Target, the small subunit of an NAD(P)H nitrite reductase from Verrucomicrobiota: MKKVAQTPFNKICEMNDIPHNAGVCALVDGKQIALFRIGDENELYAISNYDPFSKANVISRGIVGTMGEIPKVASPIYKQQFNLTNGQCIDNPKVSIPTYPIREQGGVVYVSAIENC

Starting design, a 70-residue minibinder: GEPTLASLGMTEEEQKKFLEAEEIDIARDEDGQILSINLDGYEVPIPKKFSKKELKEYVEFIERLAAENQ

Backbone model:
């Protein structure tokens, strides 16, 4: 028996509204979500803006980078690093923050406030 | 006539994945516009040239085929 589901996405901004190799914060259905546009192929990531170590909504202001091929962001307060693909804190793997579905279509960025599993 | 998976641009491999899929997820924006369709984790590309009407018909067709395979 097939199960058909619907996932709601919000139209957030244009691709070029997100600085290259940097982040912005968006309010998506009441949640602060940090959006990042990274690399030559404009890979998009959406992750909670809340940093549980500093207890502040600052992840979008973080410094992006890579560890090998893993894209990451360092929080501006205590420099804790989060894997952008899955939200896991790199130096403390028992801590994770949510990631969210993000898509680009026709130059427009869409984000769902329903967390990735 | 009635659309088929082939007439909607699905390859034979995509048609097989649709027939075998147990979960179909339809991503929609706030206006109800379809962004993507996911079949058990496999994302089916939306034809870029579809009008709103054609996309709606495409989704209705996919949902109907899902119901018929229960």
């Amino acid at each position: 028996m097939k199960k058909v589901a619907q996932t709601p996405f919000n139209k957030i901004c244009e691709m070029n509204d997100i600085p290259h190799n940097a982040g912005v914060c968006a309010l998506v259905d009441g949640k602060q979500i940090a959006l990042f546009r990274i690399g030559d192929e404009n890979e998009l990531y959406a992750i909670s803006n809340y940093d549980p170590f500093s207890k502040a909504n600052v992840i979008s202001r973080g410094i992006v980078g890579t560890m090998g091929e893993i894209p990451k962001v360092a929080s501006p307060i205590y420099k804790q690093q989060f894997n952008l693909t899955n939200g896991q804190c790199i130096d403390n793997p028992k801590v994770s923050i949510p990631t969210y579905p993000i898509r680009e279509q026709g130059g427009v960025v869409y984000v769902s406030a329903i967390e990735n599993c | 006539g009635e659309p088929t998976l082939a007439s909607l641009g699905m390859t034979e491999e995509e048609q097989k994945k649709f027939l075998e899929a147990e979960e179909i997820d339809i991503a929609r924006d706030e206006d109800g516009q379809i962004l993507s369709i996911n079949l058990d984790g496999y994302e089916v590309p939306i034809p870029k040239k579809f009008s709103k009407k054609e996309l709606k018909e495409y989704v209705e067709f996919i949902e109907r085929l899902a119901a018929e395979n229960q």

The site comprises the target's N-terminal stretch, through Lys11, and a neighbouring strand surface bearing Arg103, Gln105 and Tyr110. The binder's first strand and its flanking loops pair backbone to backbone with target Lys3, Ala5, Thr7 and Phe9. Its first helix ends at target Lys2, while its second strand reaches target Arg103 and Tyr110. All structures and binding effects described here are computed, not measured. Each design is compared with its parent, the best design up to that point.

## Design 1: D25M, A27Y, R28K

With D25M, A27Y and R28K in the first strand, the modelled interface deteriorates. In the parent, binder Asp25 and Arg28 hydrogen-bond to target Thr7 and Gln6, and binder Ala27 rests against target Phe9. Lost hydrogen bonds or crowding by tyrosine could be responsible, but the variant cannot be placed reliably enough to tell.

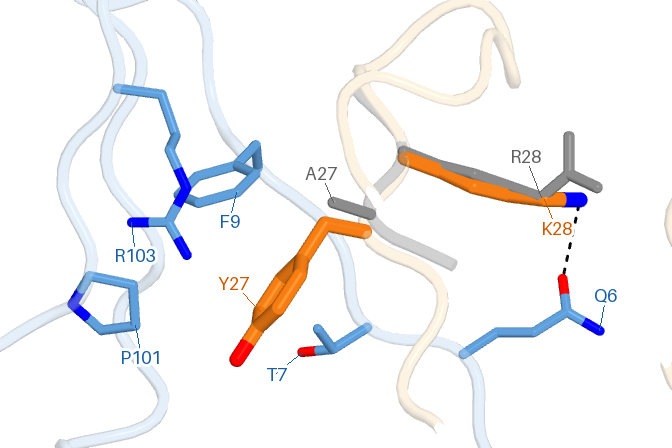
R28K and A27Y near target Gln6, Thr7 and Phe9, with old side chains gray, new ones orange and target residues blue. Only one of the repeated predictions is pictured each time, with dashes for its possible hydrogen bonds; the text follows the consensus of the predictions, so the two can differ.

## Design 2: L19F

The substitution L19F, in the first helix, greatly improves the modelled interface, and this design becomes the parent. Either residue hydrogen-bonds through its backbone to target Lys2, so the local contacts do not explain the gain. A new bond appears farther away, between the backbone of binder Leu35 and target Gln105, suggesting that phenylalanine alters how the binder sits.

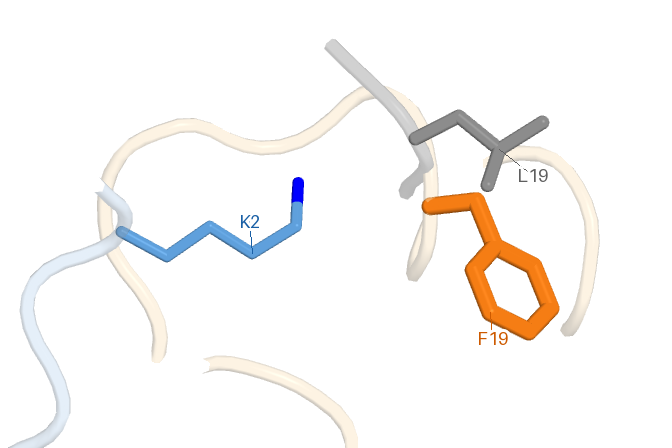
L19F beside target Lys2.

## Design 3: P45E

P45E, in the third strand, leaves predicted binding about the same and is not kept. Like proline, the glutamate only grazes target Gln105. Elsewhere, binder Glu30 and Ser36 gain hydrogen bonds to the target's Lys11 backbone and Arg103, while binder Glu43 stops packing against that arginine. These shifts may cancel out.

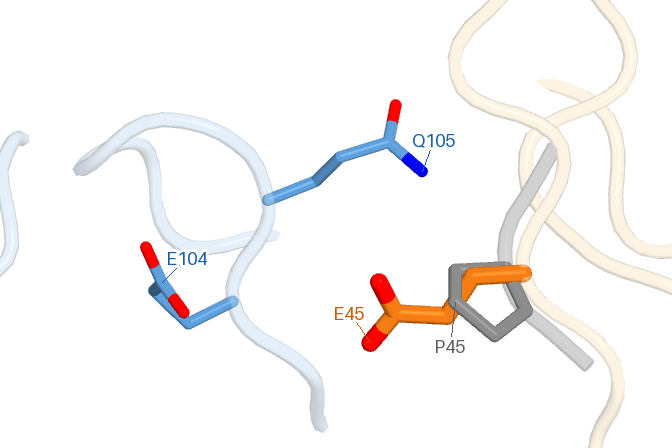
P45E near target Glu104 and Gln105.

## Design 4: I24W, D29E, E30W

Combining I24W with the loop substitutions D29E and E30W is expected to give a much weaker binder. Binder Trp24 lies against target Lys2 and Val4 but lacks isoleucine's backbone bond to target Lys3. Binder Phe18, Phe19 and Ala21 all lose their bonds to target Lys2, perhaps displaced by the bulky indole. In the loop, Glu29 meets target Tyr110, and Trp30 trades contact with target Asn10 for a backbone bond to target Phe9.

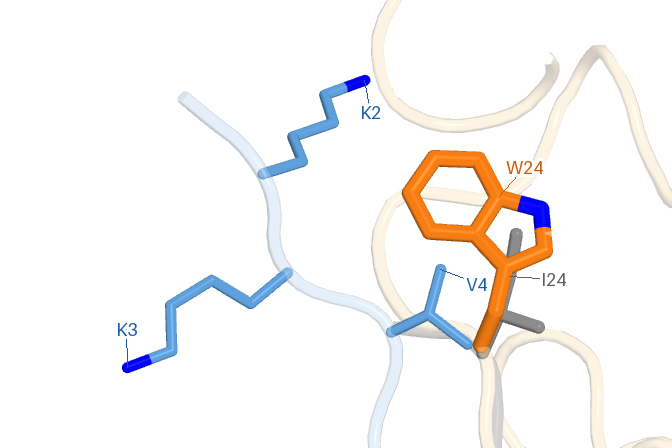
I24W beside target Lys2, Lys3 and Val4.

## Design 5: D25N

Under D25N alone, the modelled interface deteriorates sharply. The asparagine keeps the first strand's hydrogen bond to target Thr7 and adds packing against target Ala5. A negative charge is removed, but the contacts themselves offer no explanation for the decline.

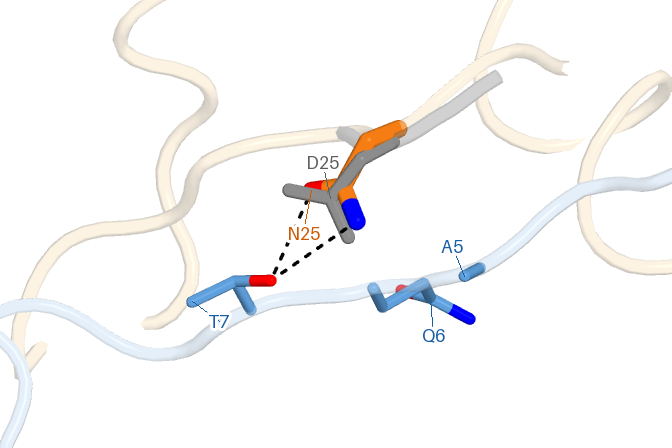
D25N opposite target Ala5, Gln6 and Thr7.

## Design 6: R28L

R28L leaves the modelled interface about as good as before, and the parent stands. Leucine replaces arginine's hydrogen bond to target Gln6 with packing, while backbone pairing with target Thr7 and Phe9 persists. Binder Ile26 loses its packing on target Gln6, and binder Gln70 gains contact with target Lys2. The arginine's charged tip thus appears dispensable.

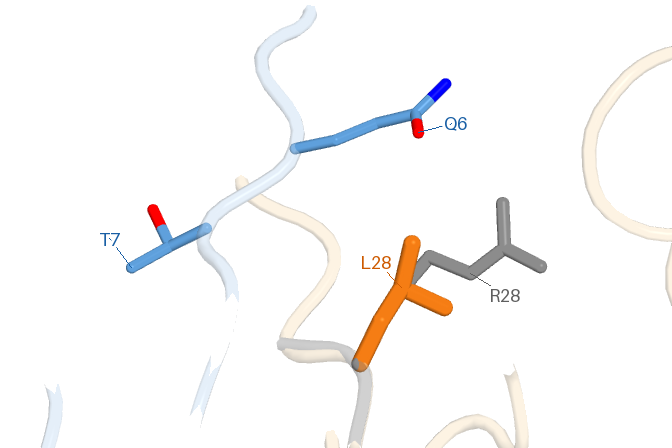
R28L beside target Gln6 and Thr7.

## Design 7: D25N, S36W, P45E

Together, D25N, S36W and P45E are expected to make a stronger binder, and all three pass into the new parent. Where binder Ser36 hardly reaches the target, Trp36 spreads across target Phe9, Arg103, Gln105 and Tyr110, whose rings and long side chains suit a broad aromatic face. Binder Glu45 now forms a salt bridge with target Arg103 and a hydrogen bond to target Gln105, and binder Asn25 adds a bond to the target's Thr7 backbone.

Since neither D25N nor P45E helps alone, tryptophan is a plausible source of the gain, possibly in cooperation with them. It is not tested separately.

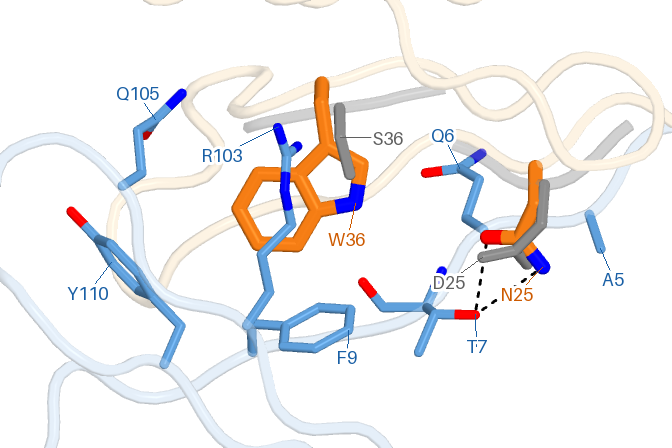
D25N and S36W with target Ala5, Thr7, Phe9, Arg103, Gln105 and Tyr110.

## Design 8: I24W, N25Q, D29M, L35M

This design carries I24W, N25Q, D29M and L35M, and is expected to be a far weaker binder. No dependable pose emerges. In the parent, Ile24 and Asn25 hold the first strand against the target, and binder Leu35 contacts target Gln105 and Tyr110. Tryptophan at position 24 again accompanies a large loss, though any of the substitutions could contribute.

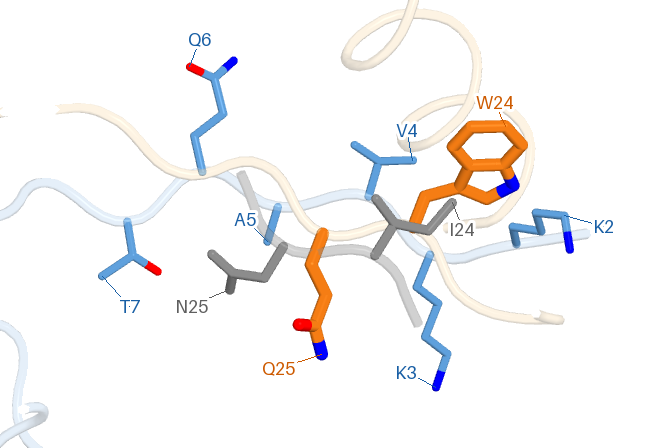
N25Q and I24W, laid onto the parent's pose, along target Lys2 to Thr7.

## Design 9: A21S, R28I, E30F

A21S, R28I and E30F cause the modelled interface to deteriorate markedly. Binder Ser21 and Phe30 preserve contacts with target Lys2 and Asn10, whereas binder Ile28 gives up the hydrogen bond to target Gln6. Leucine tolerates that loss in design 6, so it is unlikely to be the whole cause. Binder Asn25 also loses its bond to the target's Thr7 backbone, but no single substitution can be blamed.

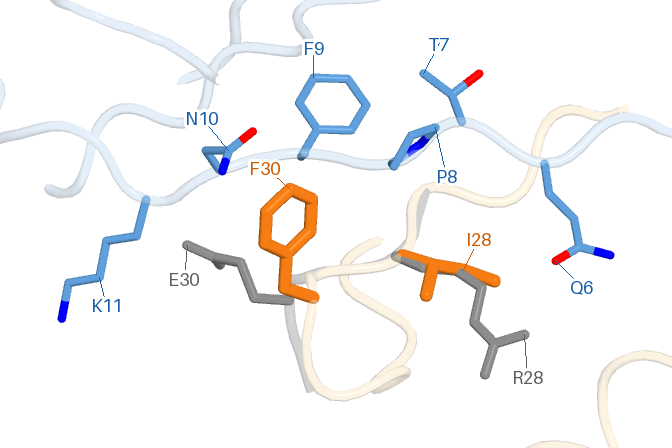
R28I and E30F along target Gln6 to Lys11.

## Design 10: E43P

With E43P in the third strand, a much weaker binder is expected. Proline still packs against target Arg103 but cannot reproduce glutamate's salt bridge. Binder Ile24 also loses contact with target Val4, and binder Leu35 its bond to target Gln105. In this parent, the missing charge or the constrained backbone may shift the wider fit.

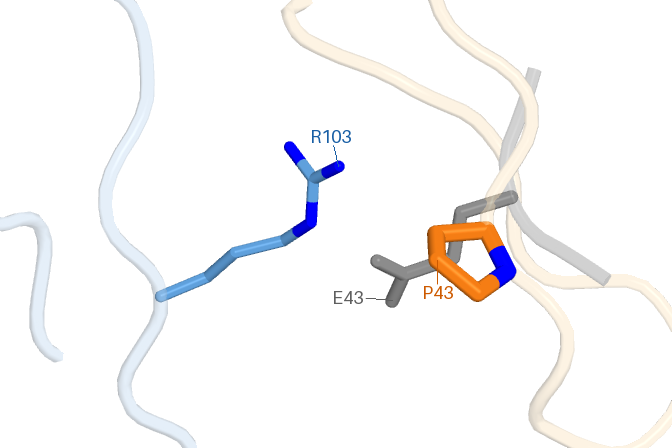
E43P beside target Arg103.

## Design 11: F18K

F18K, in the first helix, makes the modelled interface deteriorate severely. Binder Phe18 bonds through its backbone to target Lys2, whereas the new lysine scarcely meets it, and binder Asn25 loses its bond to the target's Thr7 backbone. The ring may help position the helix end, and a positive charge near a target lysine may also be unfavourable.

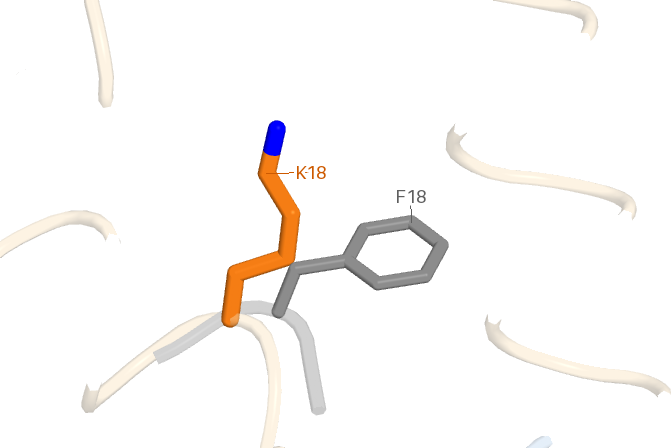
F18K, with no target residue near enough to be drawn.

## Design 12: F19L, E20V, L35Y

The set F19L, E20V and L35Y is expected to yield a far weaker binder. Its placement on the target is uncertain. F19L reverses the favourable substitution of design 2, making it a reasonable suspect. Tyrosine might also fit poorly where binder Leu35 meets target Tyr110, while binder Glu20 has little contact to lose.

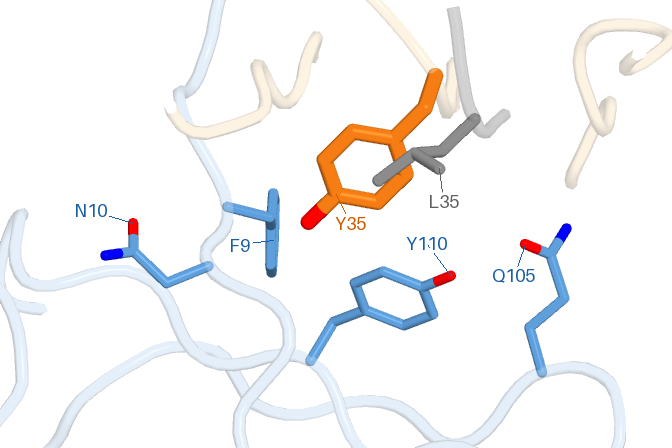
L35Y, superimposed on the parent's pose, near target Phe9, Asn10, Gln105 and Tyr110.

## Design 13: E22D, R28L, E43P, L55A

With E22D, R28L, E43P and L55A, the modelled interface improves, and this design becomes the parent. Binder Asp22 and Leu28 preserve the backbone pairing, and position 55, in the second helix, has no lasting target contact before or after. Binder Leu28 forgoes the hydrogen bond to target Gln6, and Pro43 the salt bridge to target Arg103.

These contacts do not account for the gain. E43P is strongly unfavourable alone in the same parent, so the other substitutions evidently offset or alter its effect.

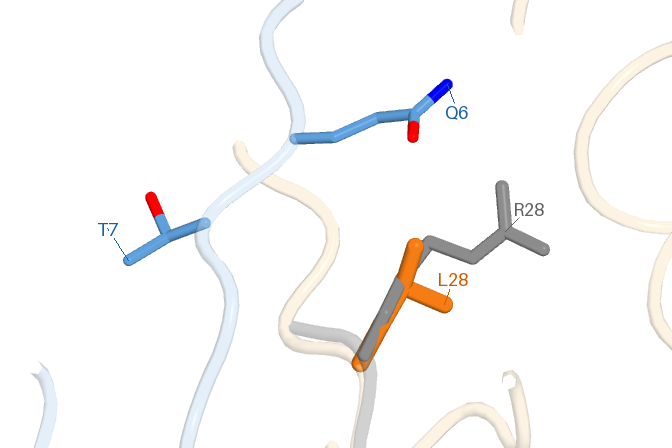
R28L next to target Gln6 and Thr7.

## Design 14: E14Q, I24V, W36P

After E14Q, I24V and W36P, the modelled interface deteriorates greatly, leaving no trustworthy pose. Proline removes the broad face of binder Trp36 and may distort the second strand, while valine shortens the side chain that meets target Val4. Both seem likelier causes than the change at binder Glu14, which has no persistent target contact.

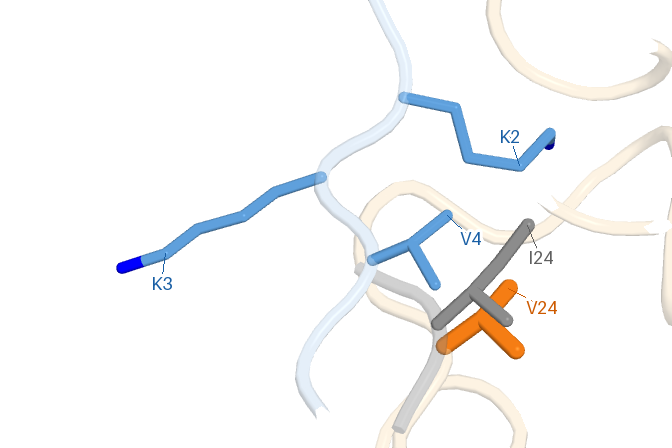
I24V near target Lys2, Lys3 and Val4.

## Design 15: E20D, A21Y, E45F

A design bearing E20D, A21Y and E45F is expected to bind much more weakly. Binder positions 20 and 21 meet target Lys2 as before. Binder Phe45 rests against target Gln105 but loses glutamate's hydrogen bond to it and the salt bridge to target Arg103, and binder Leu35 also loses its bond to that glutamine. Nonpolar packing seems a poor replacement for these polar pairings.

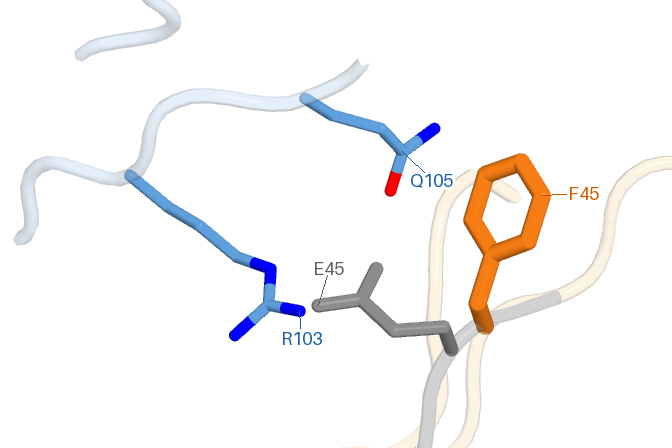
E45F beside target Arg103 and Gln105.

## Design 16: D22P, E23D, A66V

When D22P, E23D and A66V are combined, the modelled interface deteriorates steeply. Binder Pro22 keeps the backbone bond to target Lys3, and Asp23 remains peripheral. Val66, in the binder's second helix, gains packing against target Lys2 and Val4. However, binder Ile24 and Trp36 lose contact with target Val4 and Tyr110, respectively, and binder Glu30 loses its bond to target Asn10, suggesting a shift along the whole site.

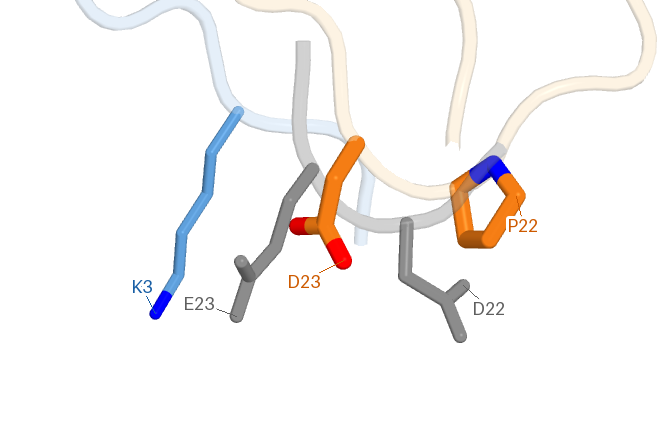
D22P and E23D beside target Lys3.

## Design 17: F18G, D22K, L35I, W36F

F18G, D22K, L35I and W36F are predicted to produce a much weaker binder. Binder Phe36 retains target Phe9 and Arg103 but, being smaller than tryptophan, misses Gln105 and Tyr110. Binder Ile35 and Glu45 lack the parent's bonds to target Gln105, and Gly18 lacks the bond to target Lys2. Binder Lys22 still pairs with target Lys3. The losses apparently outweigh scattered new contacts elsewhere.

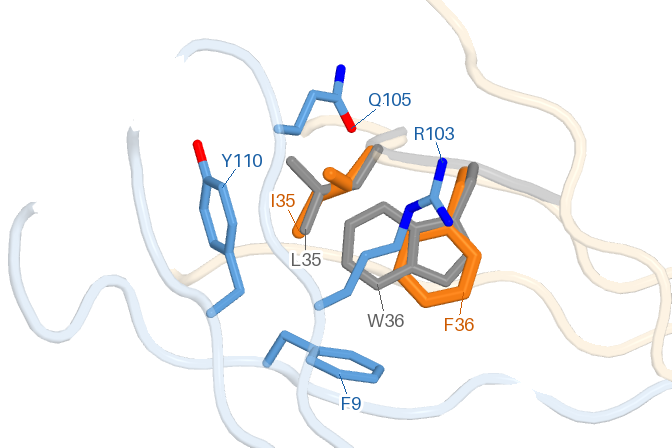
W36F and L35I among target Phe9, Arg103, Gln105 and Tyr110.

## Design 18: A27I, W36Y, E45D

With A27I, W36Y and E45D, the modelled interface deteriorates heavily. The pose is too uncertain for new contacts to be assigned. Isoleucine may crowd target Phe9, tyrosine offers less surface than tryptophan, and aspartate may be too short to reach target Arg103 and Gln105.

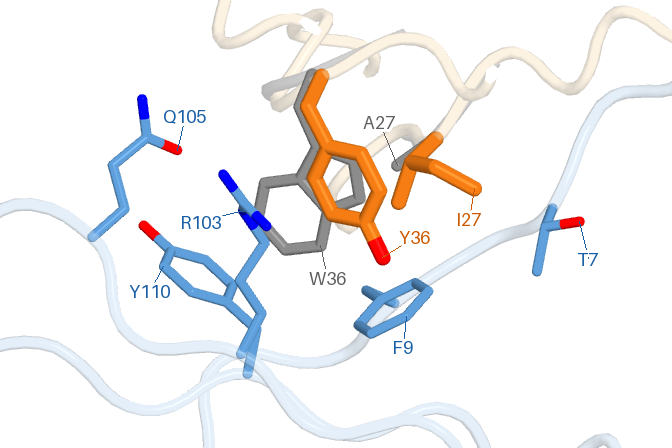
W36Y and A27I near target Thr7, Phe9, Arg103, Gln105 and Tyr110.

## Recognition of this site

Design 13 is the best overall, and is expected to be a far stronger binder than the starting design. It carries L19F, E22D, D25N, R28L, S36W, E43P, P45E and L55A, and its interface is predicted with confidence.

Its sequence: GEPTLASLGMTEEEQKKFFEADEINIALDEDGQILWINLDGYPVEIPKKFSKKEAKEYVEFIERLAAENQ

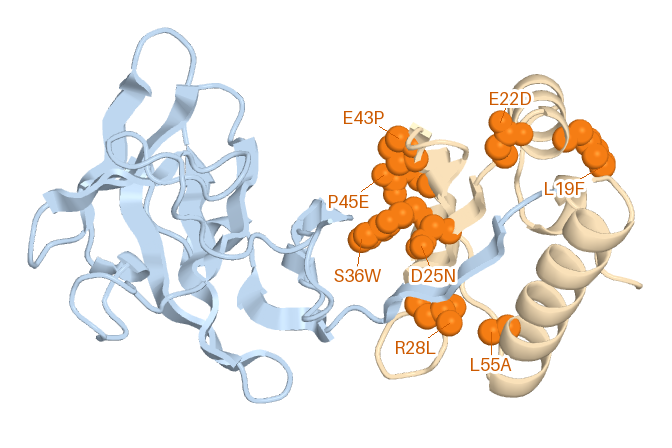
The whole final complex, with the target pale blue, the binder pale orange and side chains that differ from the start as orange spheres.

The predictions favour a binder whose residues 22 to 28 pair through the backbone with target Lys3, Ala5, Thr7 and Phe9. Along this stretch, the best design has isoleucine at 24 against target Val4, a hydrogen-bonding side chain at 25 for target Thr7, and a small alanine at 27 against target Phe9. Either arginine or leucine serves at 28. Phenylalanines are preferred at binder positions 18 and 19, where the backbone engages target Lys2.

On the adjoining surface, the favoured arrangement combines binder Leu35, a broad Trp36 spanning target Phe9, Arg103, Gln105 and Tyr110, and a long acidic Glu45 reaching the target's Arg103 and Gln105.

The predictions discourage lysine at binder position 18 and, on evidence from combined substitutions only, tryptophan at 24, smaller residues at 36, and phenylalanine or aspartate at 45. D25N and E43P are each unfavourable alone yet occur in improved designs, so they are best carried over together with their accompanying substitutions.